# Interface mutations in a nanobody designed against Phytoplasma SpoVG

The target is septation protein SpoVG from Phytoplasma, possibly a single domain of it. The site consists largely of β-strands, together with neighbouring loops and a few helical residues.

Target sequence: MGTFENEDSQSNLQVTNVKVNLYPNSKTRLRGKASITLNDCFVVHGIKIIEGERSLFIAMPSTKNSKGVYIDIAHPITQETRQMIEEECKKVFQEVTENNSQLEGNGPIEDDILSV

Starting nanobody (VHH) sequence: EVQLVESGGGLVQPGRSLTLSCAASGFSVDDYAMGWYRQAPGKQRELVAAIIFELINYADSVKGRFTISRDNAKNSIYLQMNSLRPEDTALYYCAKGEPGSFTPILKGTNLYWGQGTQVTVSS

In silico complex, binder last:
């Protein structure tokens, strides 16, 4: 891994859509799940929106591999991209929550929640 | 500010047990991937165990002997080390990864490190 100080590493990756399902009846810190669309052409499902101690954060979708190790199946590799995805998910979560005094219950449907 | 303070290392005989502790401040251990790494003399630093939420990963070499745990009330993680062997001799580091992702803690990239606590297993 070389130095990055002189590289133009900016990404054209954009979150072009976010869909958030709220989990208002969850007994855990799970508050919602997000699906994001990247550049109008690629979708990532299963992003979790979690109530942290100080703020909401996102958890990337993960799976248990054949050796019993939990790994992320999709994840950002730069901090810029990580922050962009998180902020877009949180923004839509807030919008859905604020617009939703009559929220339809979309509580967990026996989902395997790998986090709290 | 983020701080990680390890303790519990020492000199022990083979077959004995030790418990390492890592007290964290400046963030909640419940929100972040946390882990234990170790570095033996002349070797690269290697992951021993990692925890995020209720999910736990162990290195093959310690599986069944070591247990990672988290105490949210004390904002700490622990490593219970049983059936210690001379090859477990190393400097053990607590590491803080990212919220919601195993990848940094598994790859050893972009981690915040403690200062380490020495474990020596020798007769």
């Amino acid at each position: 891994m070389g130095t990055f100080e002189n590289e133009d590493s900016q990404s054209n990756l954009q979150v072009t859509n976010v869909k958030v399902n709220l989990y208002p009846n969850s007994k855990t810190r799970l508050r919602g799940k997000a699906s994001i669309t990247l550049n109008d052409c690629f979708v990532v499902h299963g992003i979790k929106i979690i109530e942290g101690e100080r703020s909401l954060f996102i958890a990337m979708p993960s799976t248990k591999n054949s050796k019993g190790v939990y790994i992320d199946i999709a994840h950002p590799i730069t901090q810029e991209t990580r922050q962009m995805i998180e902020e877009e998910c949180k923004k839509v979560f807030q919008e859905v929550t604020e617009n939703n005094s009559q929220l339809e219950g979309n509580g967990p449907i026996e989902d395997d929640i790998l986090s709290v | 500010e983020v701080q990680l303070v390890e303790s519990g290392g020492g000199l022990v005989q083979p077959g004995r047990s030790l418990t390492l502790s890592c007290a964290a401040s400046g963030f909640s251990v419940d929100d972040y991937a946390m882990g234990w790494y170790r570095q033996a003399p002349g070797k690269q630093r290697e992951l021993v165990a990692a925890i995020i939420f209720e999910l736990i990963n162990y290195a093959d070499s310690v599986k069944g002997r070591f247990t990672i745990s988290r105490d949210n009330a004390k904002n700490s993680i622990y490593l219970q080390m049983n059936s210690l062997r001379p090859e477990d001799t190393a400097l053990y580091y607590c590491a803080k990864g990212e919220p919601g992702s195993f990848t940094p803690i598994l790859k050893g990239t972009n981690l915040y490190w403690g200062q380490g606590t020495q474990v020596t297993v020798s007769s």

Every structure and binding outcome described here is a computational prediction, not a measurement. Residues are numbered sequentially along each chain, not by an antibody scheme. In the starting model, CDR1 lies by target Arg29 and Glu53, CDR2 meets target Phe57, Tyr70 and Leu114, and CDR3 reaches target Met60, Asp72 and Arg82. All mutations are in the binder, and each round is built on and compared with the running best.

Round 1. Gly26Asp/Asn57Asp adds two negative charges. Binder Gly26 in CDR1 only grazes target Arg54, whereas Asn57 in CDR2 rests against target Val69 and Tyr70 and hydrogen-bonds to the Tyr70 backbone. The variant ranks far lower and is discarded. No reliable pose emerges. Aspartate lacks the hydrogen-bond donor of the asparagine side chain, which may break the link to Tyr70, but the two mutations are not tested separately.

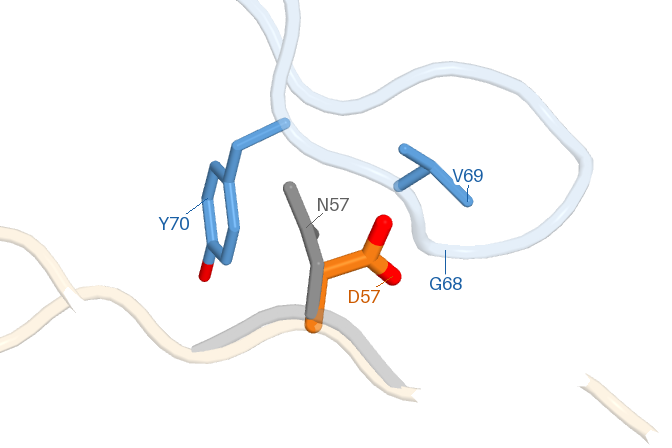
Asn57Asp is laid onto the earlier pose near target Gly68, Val69 and Tyr70, with the old side chain gray, the new one orange and target residues blue. The close-ups each come from a single predicted structure, whose polar contacts are dashed; only those that persist from model to model count as bonds in the text.

Round 2. Asp31Gly/Glu54Ser removes two negative charges. Binder Asp31 in CDR1 forms a salt bridge with target Arg29, contacts Gly52 and Phe57, and hydrogen-bonds to the Glu53 backbone. Binder Glu54 in CDR2 brushes target Leu114. Predicted affinity increases, and both mutations are carried forward. Gly31 makes only marginal contact with target Phe57, and Ser54 has no consistent partner. Neighbouring binder Asp30 takes over the Glu53 backbone bond and packs against Phe57, although binder Ser28 and Pro99 lose some packing. Glycine may let CDR1 settle differently, but either mutation could supply the gain.

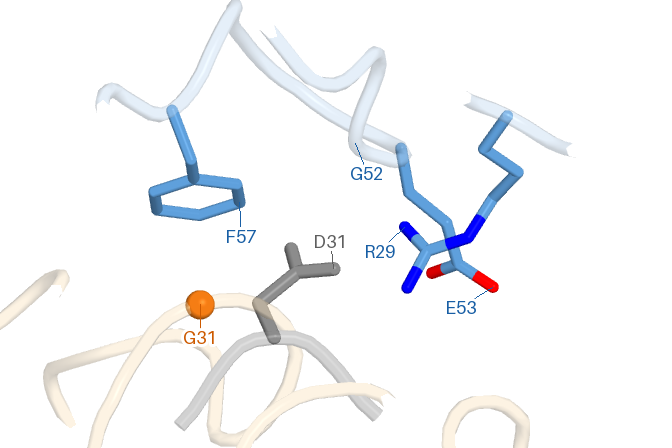
Asp31Gly is shown with target Arg29, Gly52, Glu53 and Phe57.

Round 3. Ser28Lys lengthens a CDR1 residue that now has no persistent target contact. The result is inferior by the score, so serine stays. Lys28 lies near target Arg54, while binder Asp30 loses its packing against target Phe57 and binder Ser101 trades target Arg82 for Asp72. Repulsion between the two positive side chains plausibly outweighs new CDR2 contacts with target Ser115 and Val116.

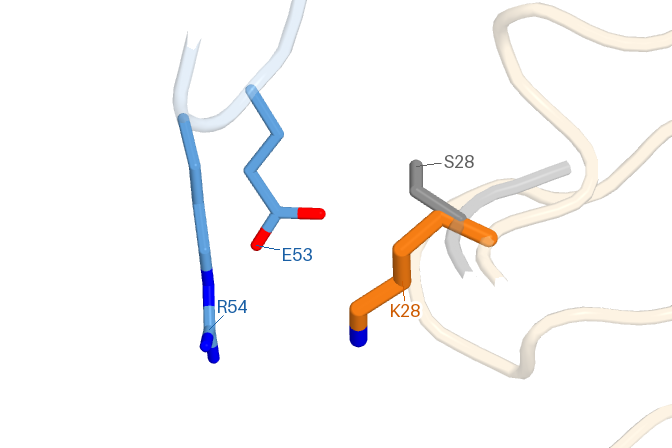
Ser28Lys is shown with target Glu53 and Arg54.

Round 4. Asp30Ala/Ser101Leu makes two polar positions nonpolar. Binder Asp30 pairs with target Arg29 and also engages Phe57 and the Glu53 backbone, while Ser101 in CDR3 hydrogen-bonds to target Arg82. Predicted affinity decreases sharply, and neither mutation is kept. The complex cannot be modelled with confidence. Losing polar partners for both target arginines is a likely cause, though each mutation's share is unknown.

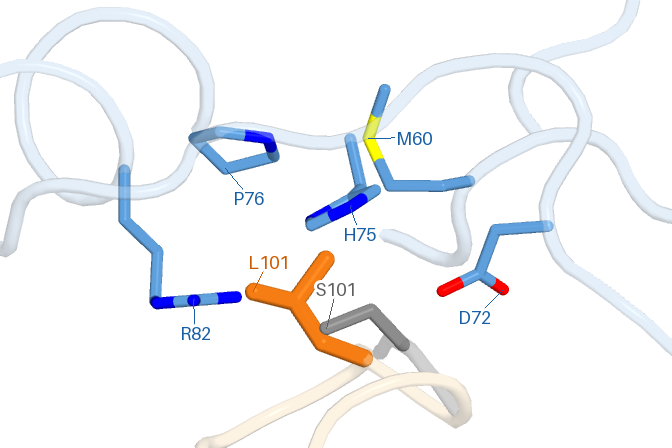
Ser101Leu is laid onto the earlier pose among target Met60, Asp72, His75, Pro76 and Arg82.

Round 5. Phe102Trp enlarges a CDR3 aromatic residue that lies against target Tyr70 and hydrogen-bonds through its backbone to target Asp72. This design ranks higher and becomes the running best. Trp102 preserves both interactions and also reaches target Ile71, suggesting that the broader indole ring covers more of the strand's nonpolar surface.

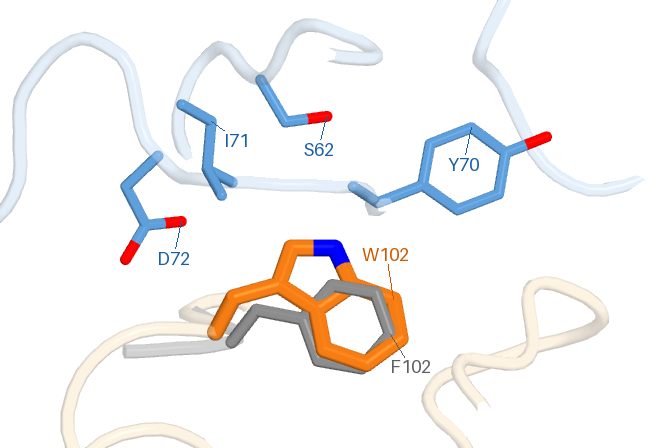
Phe102Trp is shown with target Ser62, Tyr70, Ile71 and Asp72.

Round 6. Pro99Glu/Trp102Tyr alters two CDR3 positions. Binder Pro99 packs against target Arg82 and accepts a hydrogen bond from it through the backbone, and Trp102 covers target Tyr70 and Ile71. By the score the pair is far inferior, and it is dropped. With no dependable pose, the cause is uncertain. Removing proline may loosen the loop while the smaller ring reduces packing.

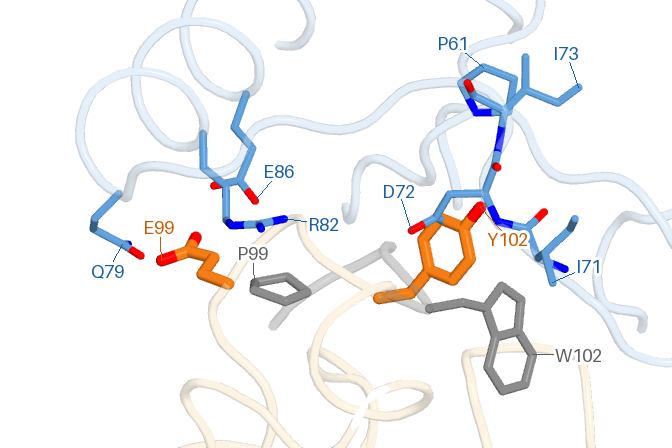
Pro99Glu/Trp102Tyr is laid onto the earlier pose, with target residues including Ile71, Asp72, Arg82 and Glu86.

Round 7. Pro99His replaces only the proline that meets target Arg82. Predicted affinity decreases, and proline is retained. His99 contacts target Phe57 and hydrogen-bonds to Glu86, and binder Leu106 gains packing against target Ile71, but position 99 no longer engages Arg82. That interaction, or the backbone restraint of proline, appears to matter more than the added contacts.

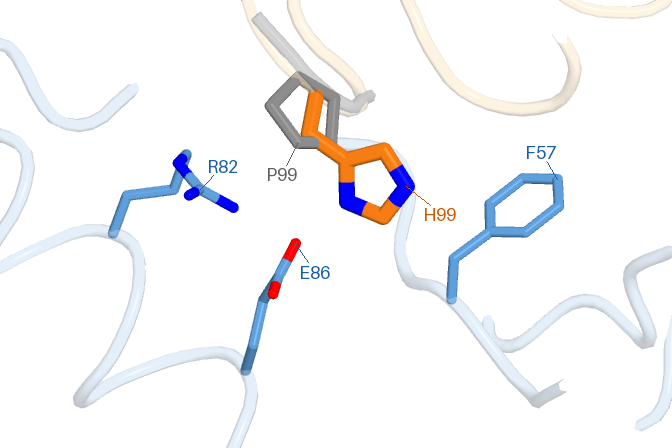
Pro99His is shown with target Phe57, Arg82 and Glu86.

Round 8. Asp30Trp puts a large aromatic group in place of the CDR1 carboxylate beside target Arg29, Glu53 and Phe57. It ranks lower and is not adopted. Trp30 spreads across target Arg29, Ile50, Phe57 and Leu114, and CDR2 picks up target Ile113, but the salt bridge and the Glu53 backbone bond disappear. The wider packing apparently fails to compensate for these polar interactions, a reading consistent with round 4.

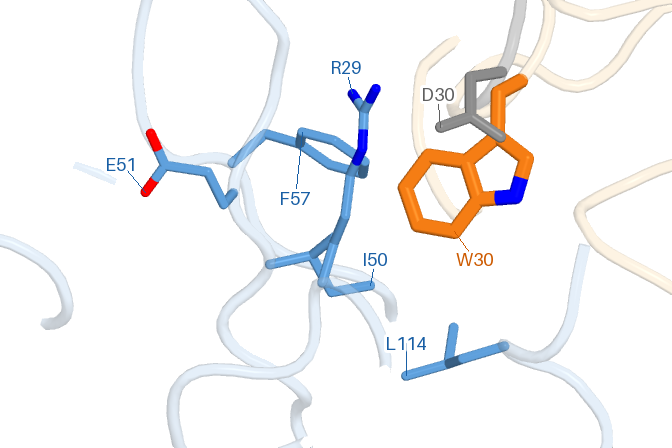
Asp30Trp is shown with target Arg29, Ile50, Glu51, Phe57 and Leu114, with the old binder laid onto the new pose.

Round 9. Ser54Tyr changes a CDR2 serine that, in the model of the current running best, hydrogen-bonds to the backbone of target Ser115. Tyrosine is inferior by the score, leaving serine in place. Tyr54 finds no lasting contact. A short side chain probably positions its hydroxyl better for this loop near the target's C terminus.

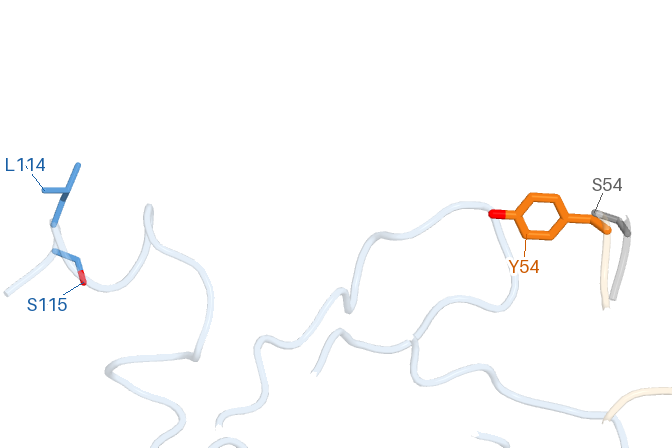
Ser54Tyr is shown with target Leu114 and Ser115.

Round 10. Ser101His substitutes a ring for the CDR3 hydroxyl at a position bonded to target Arg82. Predicted affinity is essentially unchanged, and the running best keeps serine. His101 gives up that bond and instead sits against target Met60, His75 and Pro76. The packing gained seems roughly to balance the hydrogen bond lost.

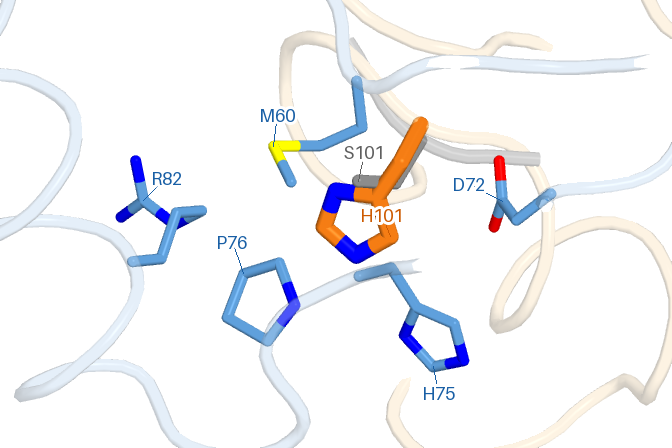
Ser101His is shown with target Met60, Asp72, His75, Pro76 and Arg82.

Round 11. Trp102Met exchanges the indole lying over target Tyr70 and Ile71 for a flexible nonpolar chain. The variant ranks lower, so tryptophan remains. Met102 holds the backbone bond to target Asp72 but packs against neither residue. Hydrophobicity alone thus seems insufficient, and a broad, rigid ring probably fits this surface better.

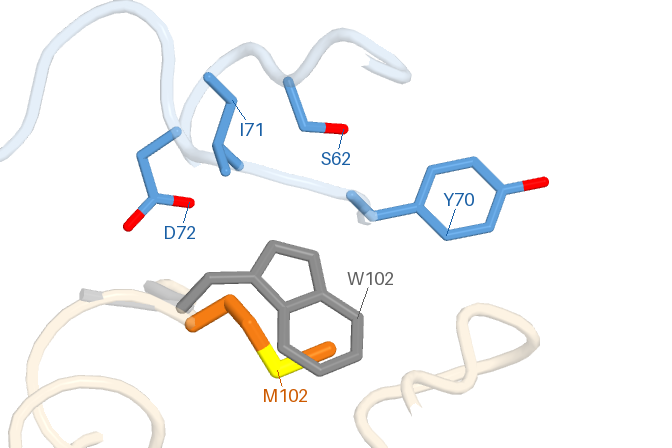
Trp102Met is shown with target Ser62, Tyr70, Ile71 and Asp72.

Round 12. Trp102Phe/Thr103Ser restores the original ring where tryptophan meets target Tyr70 and Ile71, and removes a methyl group next door. Binder Thr103 hydrogen-bonds to target Asp72 and His75 and also packs against His75. Predicted affinity decreases, and the pair is set aside. Ser103 reproduces the threonine's contacts, whereas Phe102 no longer reaches Ile71. Given round 5, the smaller ring could account for the decline, and the effect of Ser103 remains unresolved.

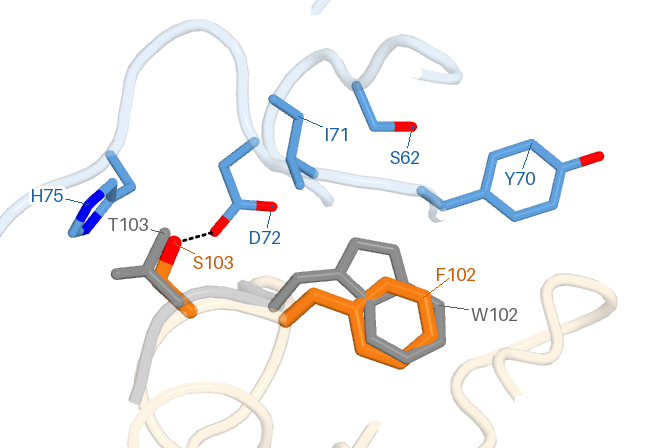
Trp102Phe/Thr103Ser is shown with target Ser62, Tyr70, Ile71, Asp72 and His75.

Round 13. Gly100Asp/Ser101Thr changes adjacent CDR3 residues. Binder Gly100 shares a backbone-to-backbone hydrogen bond with target Met60, and Ser101 bonds to target Arg82. The design ranks far lower and is not kept. Asp100 maintains the backbone bond and contacts target Ile58, Ala59 and Met60, but approaches negatively charged Glu86. Thr101 leaves Arg82 for target Met60 and His75. A carboxylate confined between nonpolar residues and a like charge is the likelier problem, since a similar exchange of contacts at position 101 is neutral in round 10, but neither mutation is isolated.

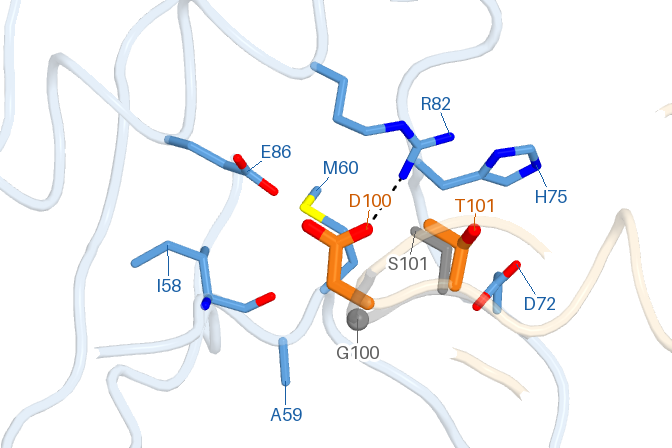
Gly100Asp/Ser101Thr is shown with target residues including Ile58, Ala59, Met60, His75, Arg82 and Glu86.

Round 14. Gly31Phe adds an aromatic side chain where CDR1 only skims target Phe57. A large decrease in predicted affinity follows, and glycine stays. Phe31 now packs against Phe57, while binder Asp30 loses that contact. Bulk here may disturb the seating of Asp30 or a backbone shape that glycine allows, although the contacts alone do not explain so large a drop.

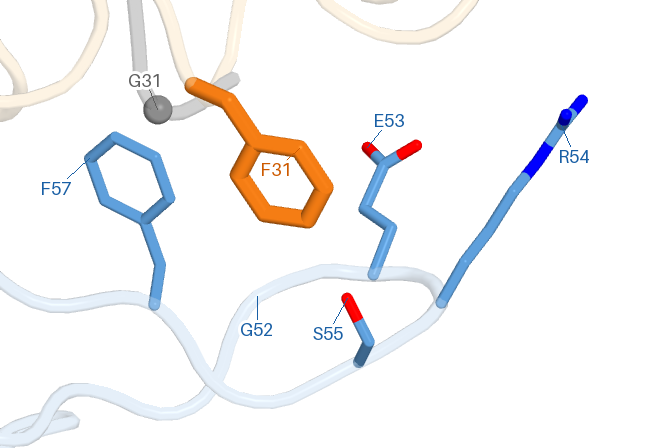
Gly31Phe is shown with target Gly52, Glu53, Arg54, Ser55 and Phe57.

Round 15. Glu98Pro/Trp102Phe replaces a CDR3 glutamate that lies along target Arg82 and forms a salt bridge with it, together with the tryptophan over target Tyr70 and Ile71. The combination is inferior by the score and is discarded. Pro98 still touches Arg82 but cannot pair with its charge, binder Ser101 also loses its bond to Arg82, and Phe102 misses Ile71. The polar losses may add to the cost expected from phenylalanine alone.

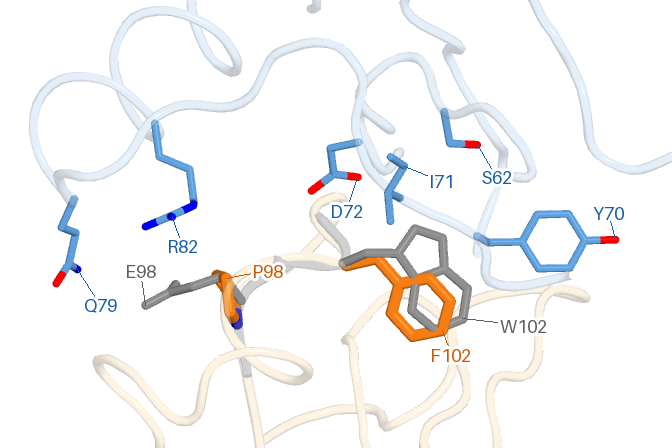
Glu98Pro/Trp102Phe is shown with target residues including Tyr70, Ile71, Asp72, Gln79 and Arg82.

Round 16. Gly31Ile/Phe53Ile introduces two branched side chains. Binder Gly31 is in faint contact with target Phe57, and Phe53 in CDR2 covers target Ile50, Phe57, Ala59 and Leu114. The variant ranks lower, and the running best stands. Ile31 meets Phe57, while Ile53 keeps only Ile50 and Phe57. Binder Asp30 again leaves Phe57 and now sits near the like charge of target Glu53, and binder Glu98 loses target Arg82. Crowding in CDR1 and poorer coverage of the hydrophobic patch may both contribute.

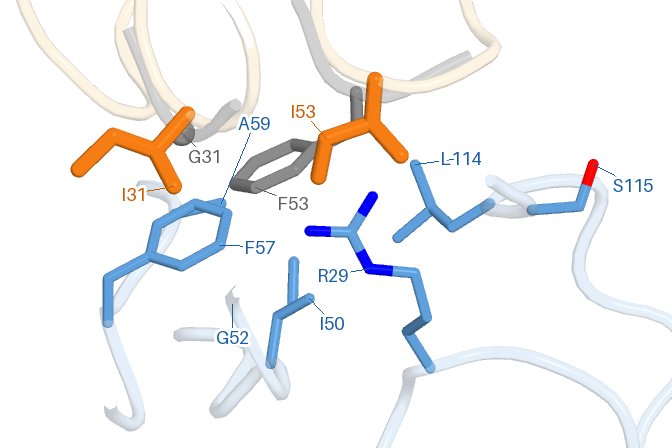
Gly31Ile/Phe53Ile is shown with target residues including Arg29, Ile50, Phe57, Ala59 and Leu114.

The best design overall comes from round 5 and carries Asp31Gly/Glu54Ser/Phe102Trp. It ranks far higher than the starting nanobody, and its interface is predicted with moderate confidence.

Final nanobody sequence: EVQLVESGGGLVQPGRSLTLSCAASGFSVDGYAMGWYRQAPGKQRELVAAIIFSLINYADSVKGRFTISRDNAKNSIYLQMNSLRPEDTALYYCAKGEPGSWTPILKGTNLYWGQGTQVTVSS

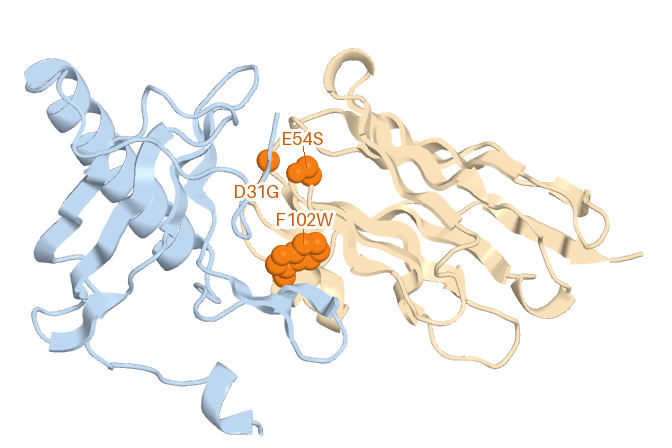
The final complex is shown with the target pale blue, the binder pale orange and the side chains that differ from the start as orange spheres.

Against this target, the predictions favor aromatic side chains on two nonpolar patches: binder Phe53 over target Ile50, Phe57, Ala59 and Leu114, and binder Trp102 over target Tyr70 and Ile71, where tryptophan outranks phenylalanine and methionine. They also favor acidic partners for two target arginines, with binder Asp30 at Arg29 and binder Glu98, alongside Pro99, at Arg82. In the model, hydrogen bonds from binder Asn57, Gly100 and Thr103 to target Tyr70, Met60 and Asp72, respectively, hold the loops against the site. Support for positions 53, 57, 98, 100 and 103 is less direct, because they are changed only in pairs.

Small residues are preferred at binder positions 31 and 54, while position 101 accepts serine or histidine about equally. The predictions argue against bulk at positions 31 and 54, positive charge near target Arg54 and, more tentatively, negative charge near target Glu86. They also disfavor trading the interactions of binder Asp30 or Pro99 for new contacts elsewhere on the target.